Sequence variants of a minibinder against a CheW-like domain-containing protein

Target, from a Gammaproteobacteria bacterium (possibly one domain of the protein): MIDNPMAVRCMLLPLSSINLLVPNSTVAEIVGYSSPKPLAGCSEWFPGVVLWRDVYVPVVKVEEMCAVATAPVSARSRFAILYNPNKDDDLPYLGIHIQDIPRAYLAEVQNMESGSDDGLSRYLLSRVDEDQHSRFIPNLDTIIADLKLEYSPDKLNRLGN

Starting binder, 90 residues: MSELSKAVERLLLAGLKVVALRETGIVLRNSRDAAAFLKKMKGEGPEALNRLRRILAKMFPPENVSEEMSEEDLKEEIREAARMFEELYR

This is the structural model for those sequences.
């Protein structure tokens, strides 16, 4: 039996109504907010792309996807640029709109406690609540799948140079 | 396994997929690939084991994976991690 329980180094990504728990290793960079460049025919949860390290990265509003309350952009707003965990040449990165600087979080895999899963959005895998924190493990695969229904690199050709 | 545990392990899988691709070029598609990757790297000798130590140190705190840890202790941690992915995959 292992004497030290497994734990995972994570970031807690602060949105306005909820917080998302992601592994540190999936986060490429936290960057300051810039207004996304809109793409034609996209849903409100997909405001467009941002330029990051000379590539355009599609960004999403996960709270809009979950149909929960959102807040307007503020001086503390940021994007969390994530690696796509699945190899995908058309979508190597995505950005999540966040409202503040992320916090370190150490997830003890065997000791985390579940909150109620009633009414859980399809974009969330589980609630992790003990002290009124609205903390969730996101369903990155579903978020990415729905993003890919609206985004492809072909849409970037309309932005020009 | 509980729904929370499955969710956490899917999240951990996402993290390992990223690090494995970036550090080794190996594409892991699912928990079966993750378990096989861990077992393979564990058994390929000291260079592969040290590479895996570096990968796991990006995901786990020093209490689980450290530079000072013996090879035997590291192999045991890797075995437990692989077993965890096997349970998710089942």
């Amino acid at each position: 039996m292992i004497d030290n329980p497994m734990a995972v180094r994570c970031m807690l990504l602060p949105l306005s109504s909820i917080n998302l728990l992601v592994p540190n290793s999936t986060v490429a960079e936290i960057v300051g907010y810039s207004s996304p460049k809109p793409l034609a025919g996209c849903s409100e949860w997909f405001p467009g792309v941002v330029l990051w390290r000379d590539v355009y990265v599609p960004v999403v509003k996960v709270e809009e996807m979950c149909a929960v309350a959102t807040a307007p952009v503020s001086a503390r707003s940021r994007f969390a640029i994530l690696y796509n965990p699945n190899k995908d040449d058309d979508l190597p990165y995505l950005g999540i709109h966040i409202q503040d600087i992320p916090r370190a979080y150490l997830a003890e895999v065997q000791n985390m406690e579940s909150g109620s899963d009633d009414g859980l959005s399809r974009y969330l895998l589980s609630r992790v609540d003990e002290d009124q924190h609205s903390r969730f493990i996101p369903n990155l695969d579903t978020i990415i799948a729905d993003l890919k229904l609206e985004y492809s690199p072909d849409k970037l050709n309309r932005l020009g140079n | 396994m509980s729904e929370l545990s499955k969710a956490v392990e899917r999240l951990l899988l996402a993290g390992l997929k990223v690090v494995a691709l970036r550090e080794t070029g190996i594409v892991l598609r699912n928990s079966r690939d993750a378990a096989a990757f861990l077992k393979k790297m564990k058994g390929e000798g000291p260079e592969a084991l040290n590479r895996l130590r570096r990968i796991l140190a990006k995901m786990f705190p020093p209490e689980n994976v450290s530079e000072e840890m013996s090879e035997e202790d590291l192999k045991e941690e890797i075995r437990e991690a692989a077993r965890m992915f096997e349970e998710l995959y089942r």

In the starting model, binder helix 1 lies across a largely nonpolar target surface that includes Leu21, Val22, Pro23 and Ile137, and extends to target Tyr83 and the loop after it. The binder loop following helix 3 runs alongside target residues Asn4 to Arg9. All structures and effects on binding described here are computed, not measured. Each mutant is compared with the parent sequence, meaning the best design up to that point.

1. The A7V+V19M+E80V change is predicted to be neutral for binding. Binder Val7 packs against target Met112, Val128 and Ile137, and binder Met19 against target Ser25. These gains may be offset by losses: binder position 80 leaves target Ile2, and binder Asn64 loses its hydrogen bonds to the target backbone. The changes are not kept.

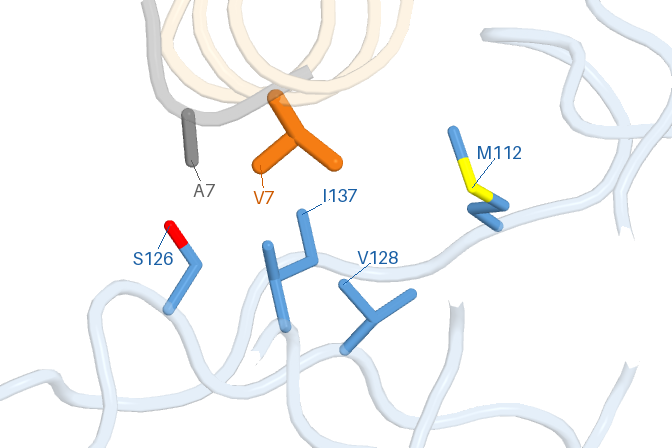
A7V near target Met112, Val128 and Ile137, with the old binder laid onto the new pose; the old side chain is gray, the new one orange and target residues blue. These views use one predicted model apiece and draw its polar contacts as dashes; the text goes by what most predictions agree on, which may be fewer bonds.

2. With K17Y+A81F, predicted binding comes out weaker than for the parent sequence, which is retained. Binder Lys17 rests on target Pro85 and hydrogen-bonds to Asn86, whereas tyrosine only grazes the proline. Binder Phe81 gains contact with target Met6, but the effects of the two changes cannot be separated.

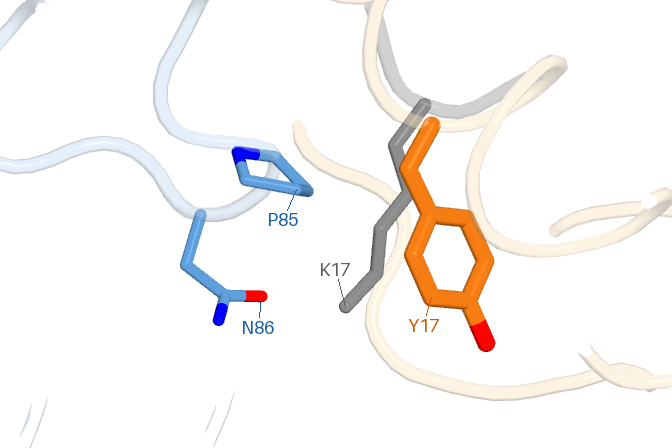
K17Y beside target Pro85 and Asn86.

3. When introduced into this binder, A57M+F60L improves predicted binding to the target. Binder position 57 loses its backbone hydrogen bond to target Arg9, and the smaller Leu60 keeps target Met6 but releases Ala7. The benefit may be indirect, since binder Lys17 gains a salt bridge with target Asp141 and binder Leu11 reaches target Val8. This mutant becomes the parent sequence.

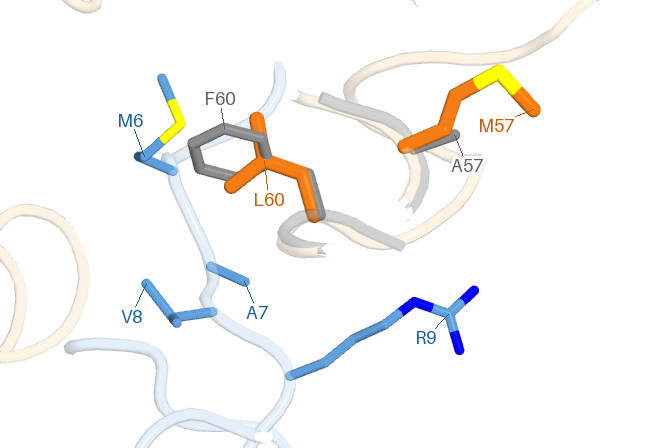
F60L and A57M along target Met6 to Arg9.

4. The L4P+E77F mutant is expected to bind about as strongly as the parent sequence, and is not kept. Binder Leu4 covers target Val109 and Met112 to Ser114, a patch that proline merely brushes. Binder Phe77 packs against target Ile2 and Met6, where glutamate makes little contact, so the changes may offset each other.

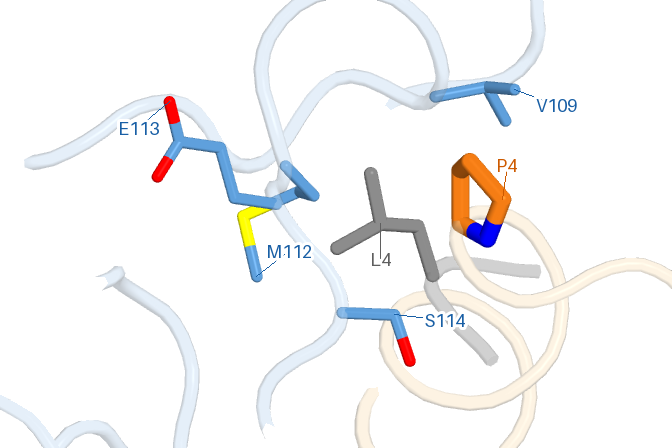
L4P opposite target Val109 and Met112 to Ser114.

5. The M59I+P61G+E77F change is predicted to help binding. Binder Ile59 preserves the main-chain hydrogen bond with target Arg9. Binder Gly61, which unlike proline has an amide hydrogen, exchanges packing on target Ala7 and Leu106 for a main-chain bond with Ala7. Binder Phe77 again meets target Ile2 and Met6. No single change can be credited, and all three are carried forward.

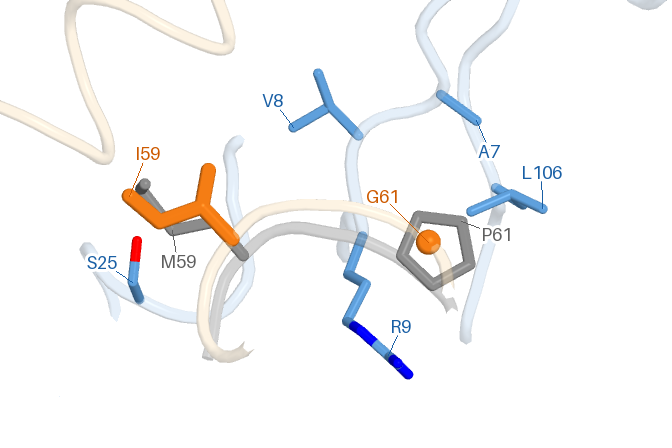
M59I and P61G with target Ala7, Arg9 and Leu106.

6. With L60E, computed binding is weaker than for the parent sequence. Binder Glu60 hydrogen-bonds to the backbone of target Ala7, while binder Asn64 loses its own bond there and its contact with target Met6. The glutamate may displace a useful interaction while bringing charge near nonpolar residues. Leucine stays.

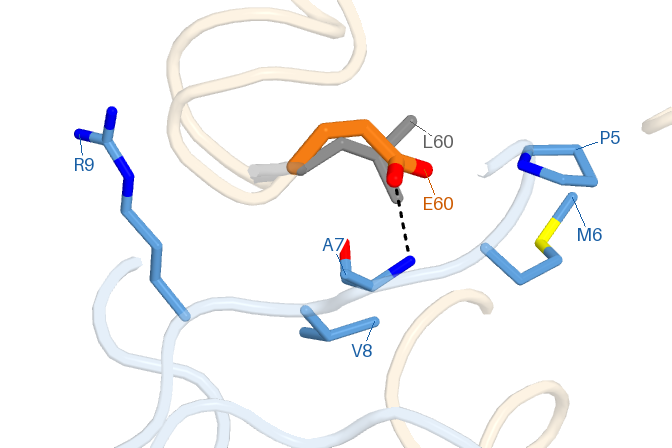
L60E alongside target Pro5 to Arg9.

7. In this binder, V8R impairs modelled binding. Binder Val8 sits against target Met6 and Glu108; arginine keeps the Met6 contact and hydrogen-bonds to the target backbone at Asn4 and Met6. However, the backbone bonds from binder Met57 to target Arg9 and from binder Glu63 to target Asn4 disappear, suggesting that the long, charged side chain fits poorly. Valine is retained.

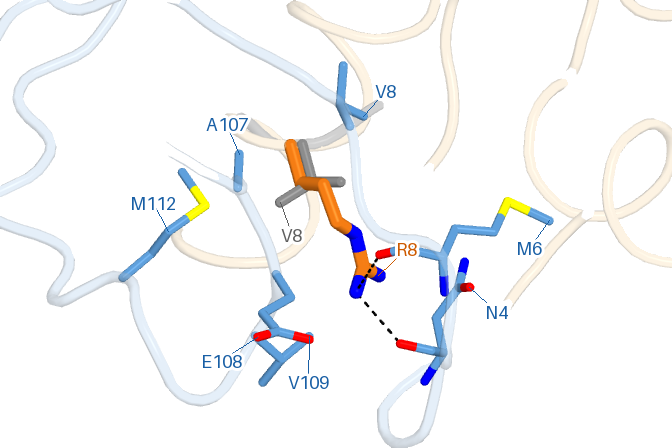
V8R among target Asn4, Met6 and Glu108.

8. The I59W+N64A mutant is expected to bind less strongly, and is set aside. Binder Trp59 lacks the main-chain bond that isoleucine makes with target Arg9. Binder Ala64 cannot reproduce the asparagine's hydrogen bonds to the backbone of target Pro5 and Ala7, and also leaves Met6. Either loss could loosen the hold on this segment.

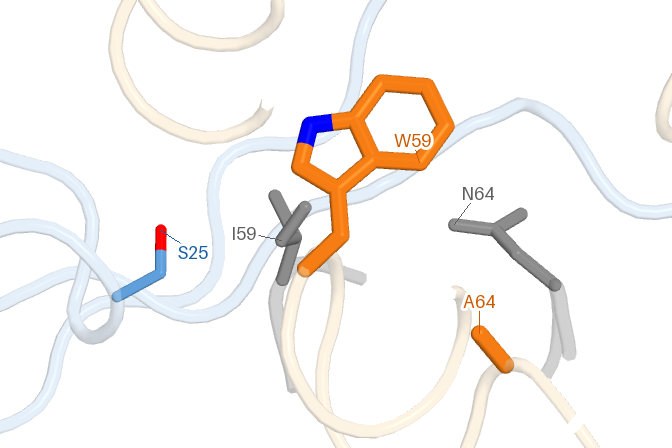
N64A and I59W with target Ser25, the old binder laid onto the new pose.

9. The L4F+V8R+P62V change hurts predicted binding and is not kept. Binder Phe4 retains target Val109 and Met112 but not Glu113 or Ser114. Binder Arg8 makes only glancing contacts, and position 62 loses its light touch on target Arg9. The result agrees with that for V8R alone, although the other changes may contribute.

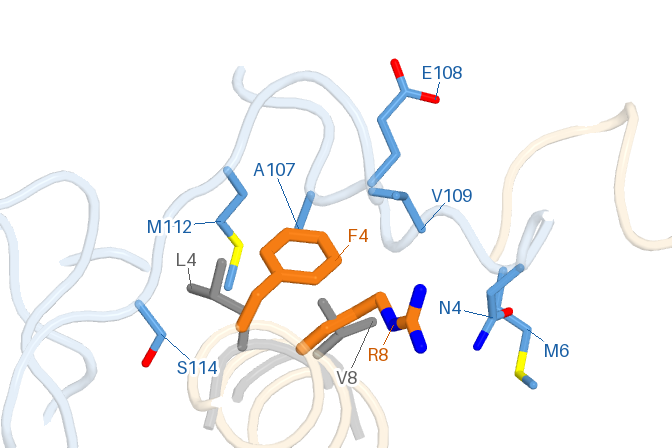
V8R and L4F near target Met6, Val109 and Met112.

10. With L4W+R22V, predicted binding comes out far weaker than for the parent sequence, which stands. Of the target patch covered by leucine, binder Trp4 holds only Val109. Binder Val22 still touches target Tyr83 but cannot form the arginine's hydrogen bond to it. The lost bond, the bulky indole or both may be responsible.

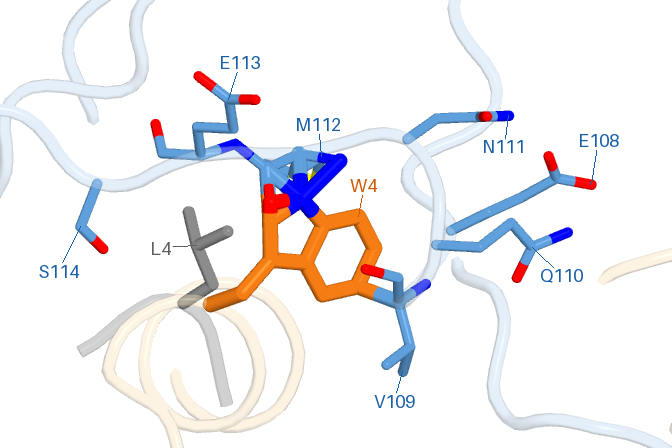
L4W against target Glu108 to Ser114.

11. When introduced into this binder, A14L has essentially no effect on computed binding. Binder Ala14 contacts target Pro23, and leucine extends to Thr26, Pro85 and Leu140 as well. Binder Leu60 meanwhile loses its backbone bond to target Arg9. There appears to be room for a larger side chain but no net benefit, and alanine stays.

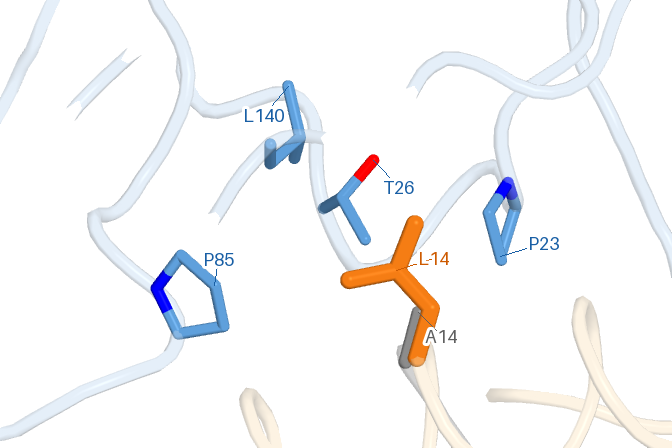
A14L with target Pro23, Thr26, Pro85 and Leu140.

12. The L4P+G61P mutant is predicted to bind about as strongly as the parent sequence, and is not adopted. Binder Pro4 contacts only target Val109. Binder Pro61 gives up the main-chain bond with target Ala7 and instead packs against Ala7, Arg9 and Leu106. Both arrangements at position 61 therefore seem workable.

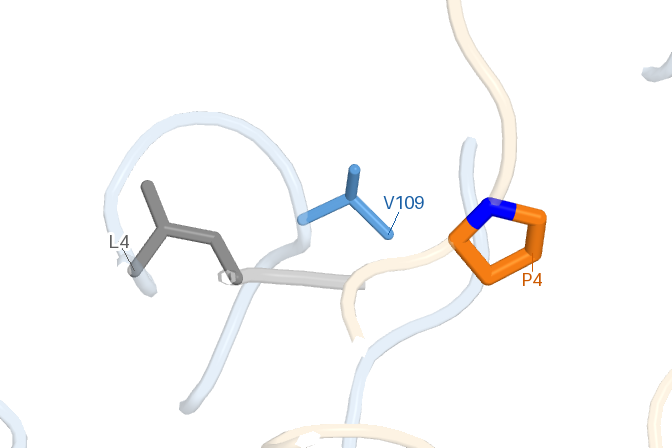
L4P near target Val109, the old binder laid onto the new pose.

13. The E9M change helps predicted binding. Binder Glu9 has no stable target contact, whereas methionine packs against target Met6, plausibly giving that side chain a more nonpolar surrounding. Binder Ser5 also gains a hydrogen bond to target Asn4, although binder Leu12 leaves target Met6 and the backbone bonds from binder Met57 and Glu63 are lost. This mutant becomes the parent sequence.

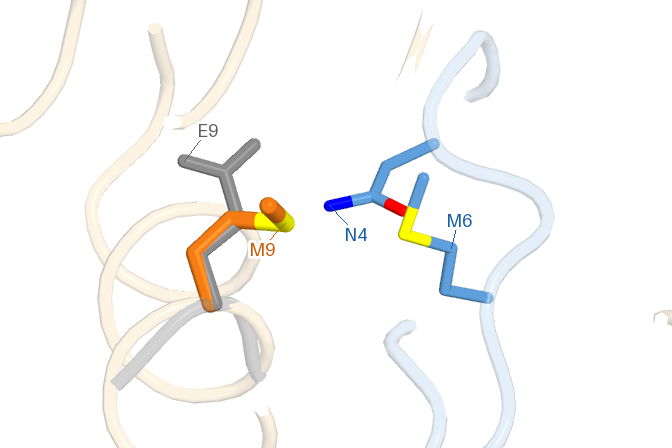
E9M beside target Asn4 and Met6.

14. With E3N+L4M+L11A, modelled binding is far weaker than for the parent sequence. Binder Leu11 fills a pocket formed by target Val8, Cys10, Leu21, Val22, Pro23 and Ile137, which alanine scarcely reaches. Binder Met4 keeps only target Val109, and the pose shifts. Replacing binder Glu3 removes a like charge near target Asp117, but the emptied pocket probably outweighs any relief. None of the changes is kept.

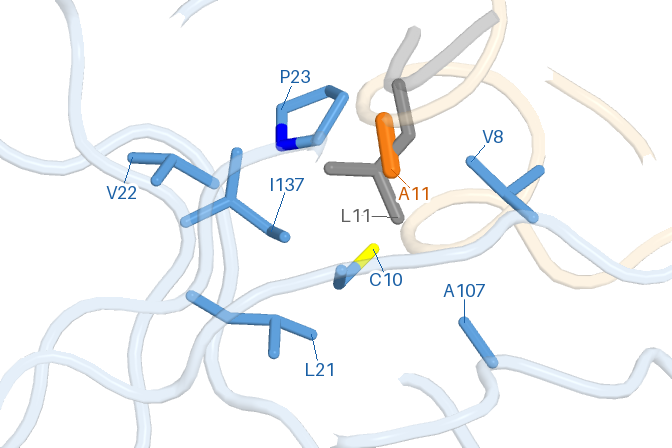
L11A among target Val8, Cys10, Pro23 and Ile137.

15. Introduced alone, L11Y greatly impairs predicted binding. Binder Tyr11 retains the pocket contacts except target Val8, and hydrogen-bonds to the backbone of target Leu21. Nearby, binder Arg10 loses its bond to target Ser126, and binder Ala14 leaves target Pro23. The ring may be too large or too polar for the pocket, and leucine stays.

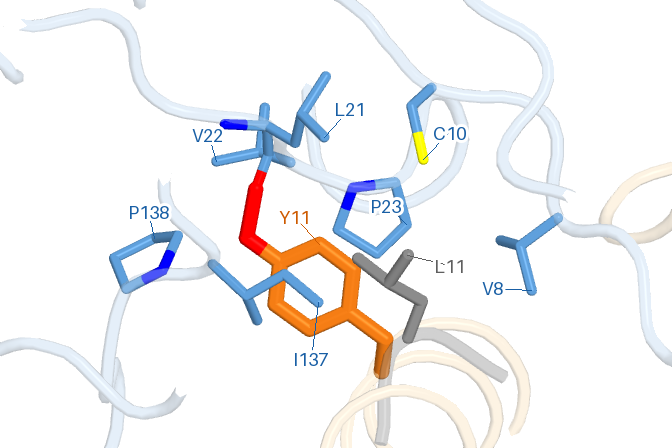
L11Y among target Cys10, Leu21, Pro23 and Ile137.

16. The S5E+V19E+M84R mutant is expected to bind far less strongly, and is discarded. Binder Glu5 trades the serine's hydrogen bond with target Asn4 for contact with Val109, and binder Arg84 loses the methionine's packing on target Asn4 and Met6. Binder Glu19 gains a bond to target Ser25, but the backbone bonds from binder Leu60 and Gly61 break. Together, the new charges appear to unsettle the grip on the target's N-terminal segment.

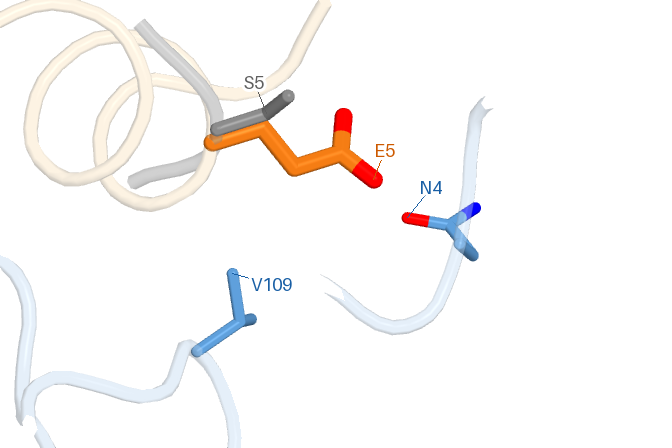
S5E with target Asn4 and Val109.

17. The M9F+I59Y+F77I change is predicted to hurt binding severely, and is not kept. Binder Phe9 loses target Met6, and binder Ile77 only skims it. Binder Tyr59, like tryptophan earlier, lacks the main-chain bond with target Arg9. Poorer packing and lost backbone pairing may both contribute.

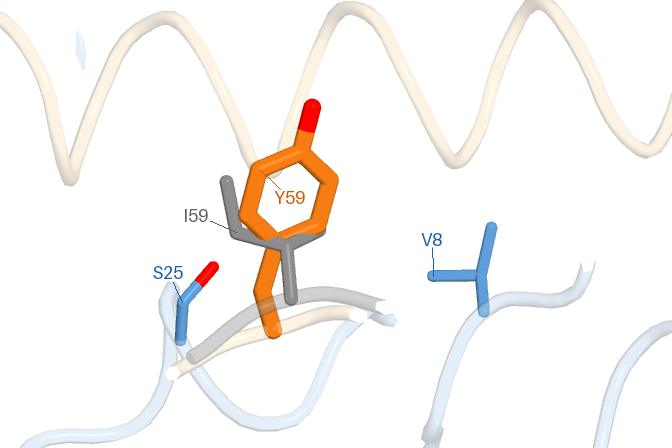
I59Y near target Val8 and Ser25.

The best design overall is mutant 13, which carries E9M+A57M+M59I+F60L+P61G+E77F and is predicted to bind far better than the starting binder.

Final sequence: MSELSKAVMRLLLAGLKVVALRETGIVLRNSRDAAAFLKKMKGEGPEALNRLRRILMKILGPENVSEEMSEEDLKEFIREAARMFEELYR

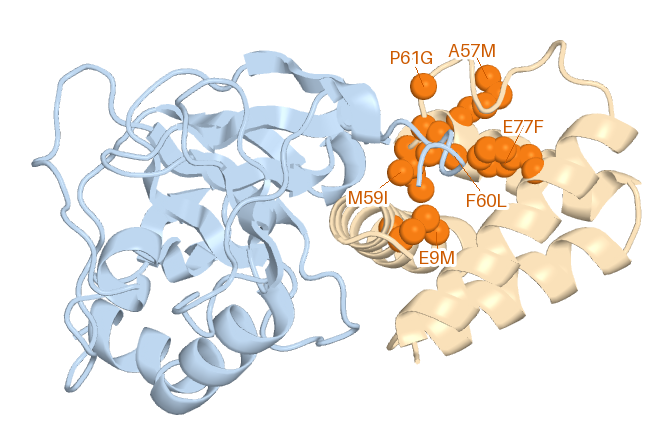
The final complex, with the target pale blue, the binder pale orange and side chains that differ from the start as orange spheres.

The predictions favor a binder with leucine at position 11, seated in the nonpolar pocket around target Leu21, Pro23 and Ile137. They also favor nonpolar side chains around target Met6: single changes support binder Val8 and Met9, while Phe77 and Met84 are supported only by combined changes. Likewise on combined evidence, they favor retaining binder Lys17 for target Asn86 and Asp141, binder Arg22 for target Tyr83, and binder Ile59 and Asn64 for hydrogen bonds to the target backbone from Pro5 to Arg9. Binder position 60 is best left as leucine among the residues tried.

The models tolerate proline at binder positions 4 and 61 and leucine at 14. They disfavor tyrosine, and probably alanine, at 11, arginine at 8 and glutamate at 60. Less certainly, they disfavor aromatic residues at 4 and 59 and added charge near the target's N-terminal segment. A new hydrogen bond does not by itself improve predicted binding here when it comes at the cost of a well-fitted nonpolar side chain.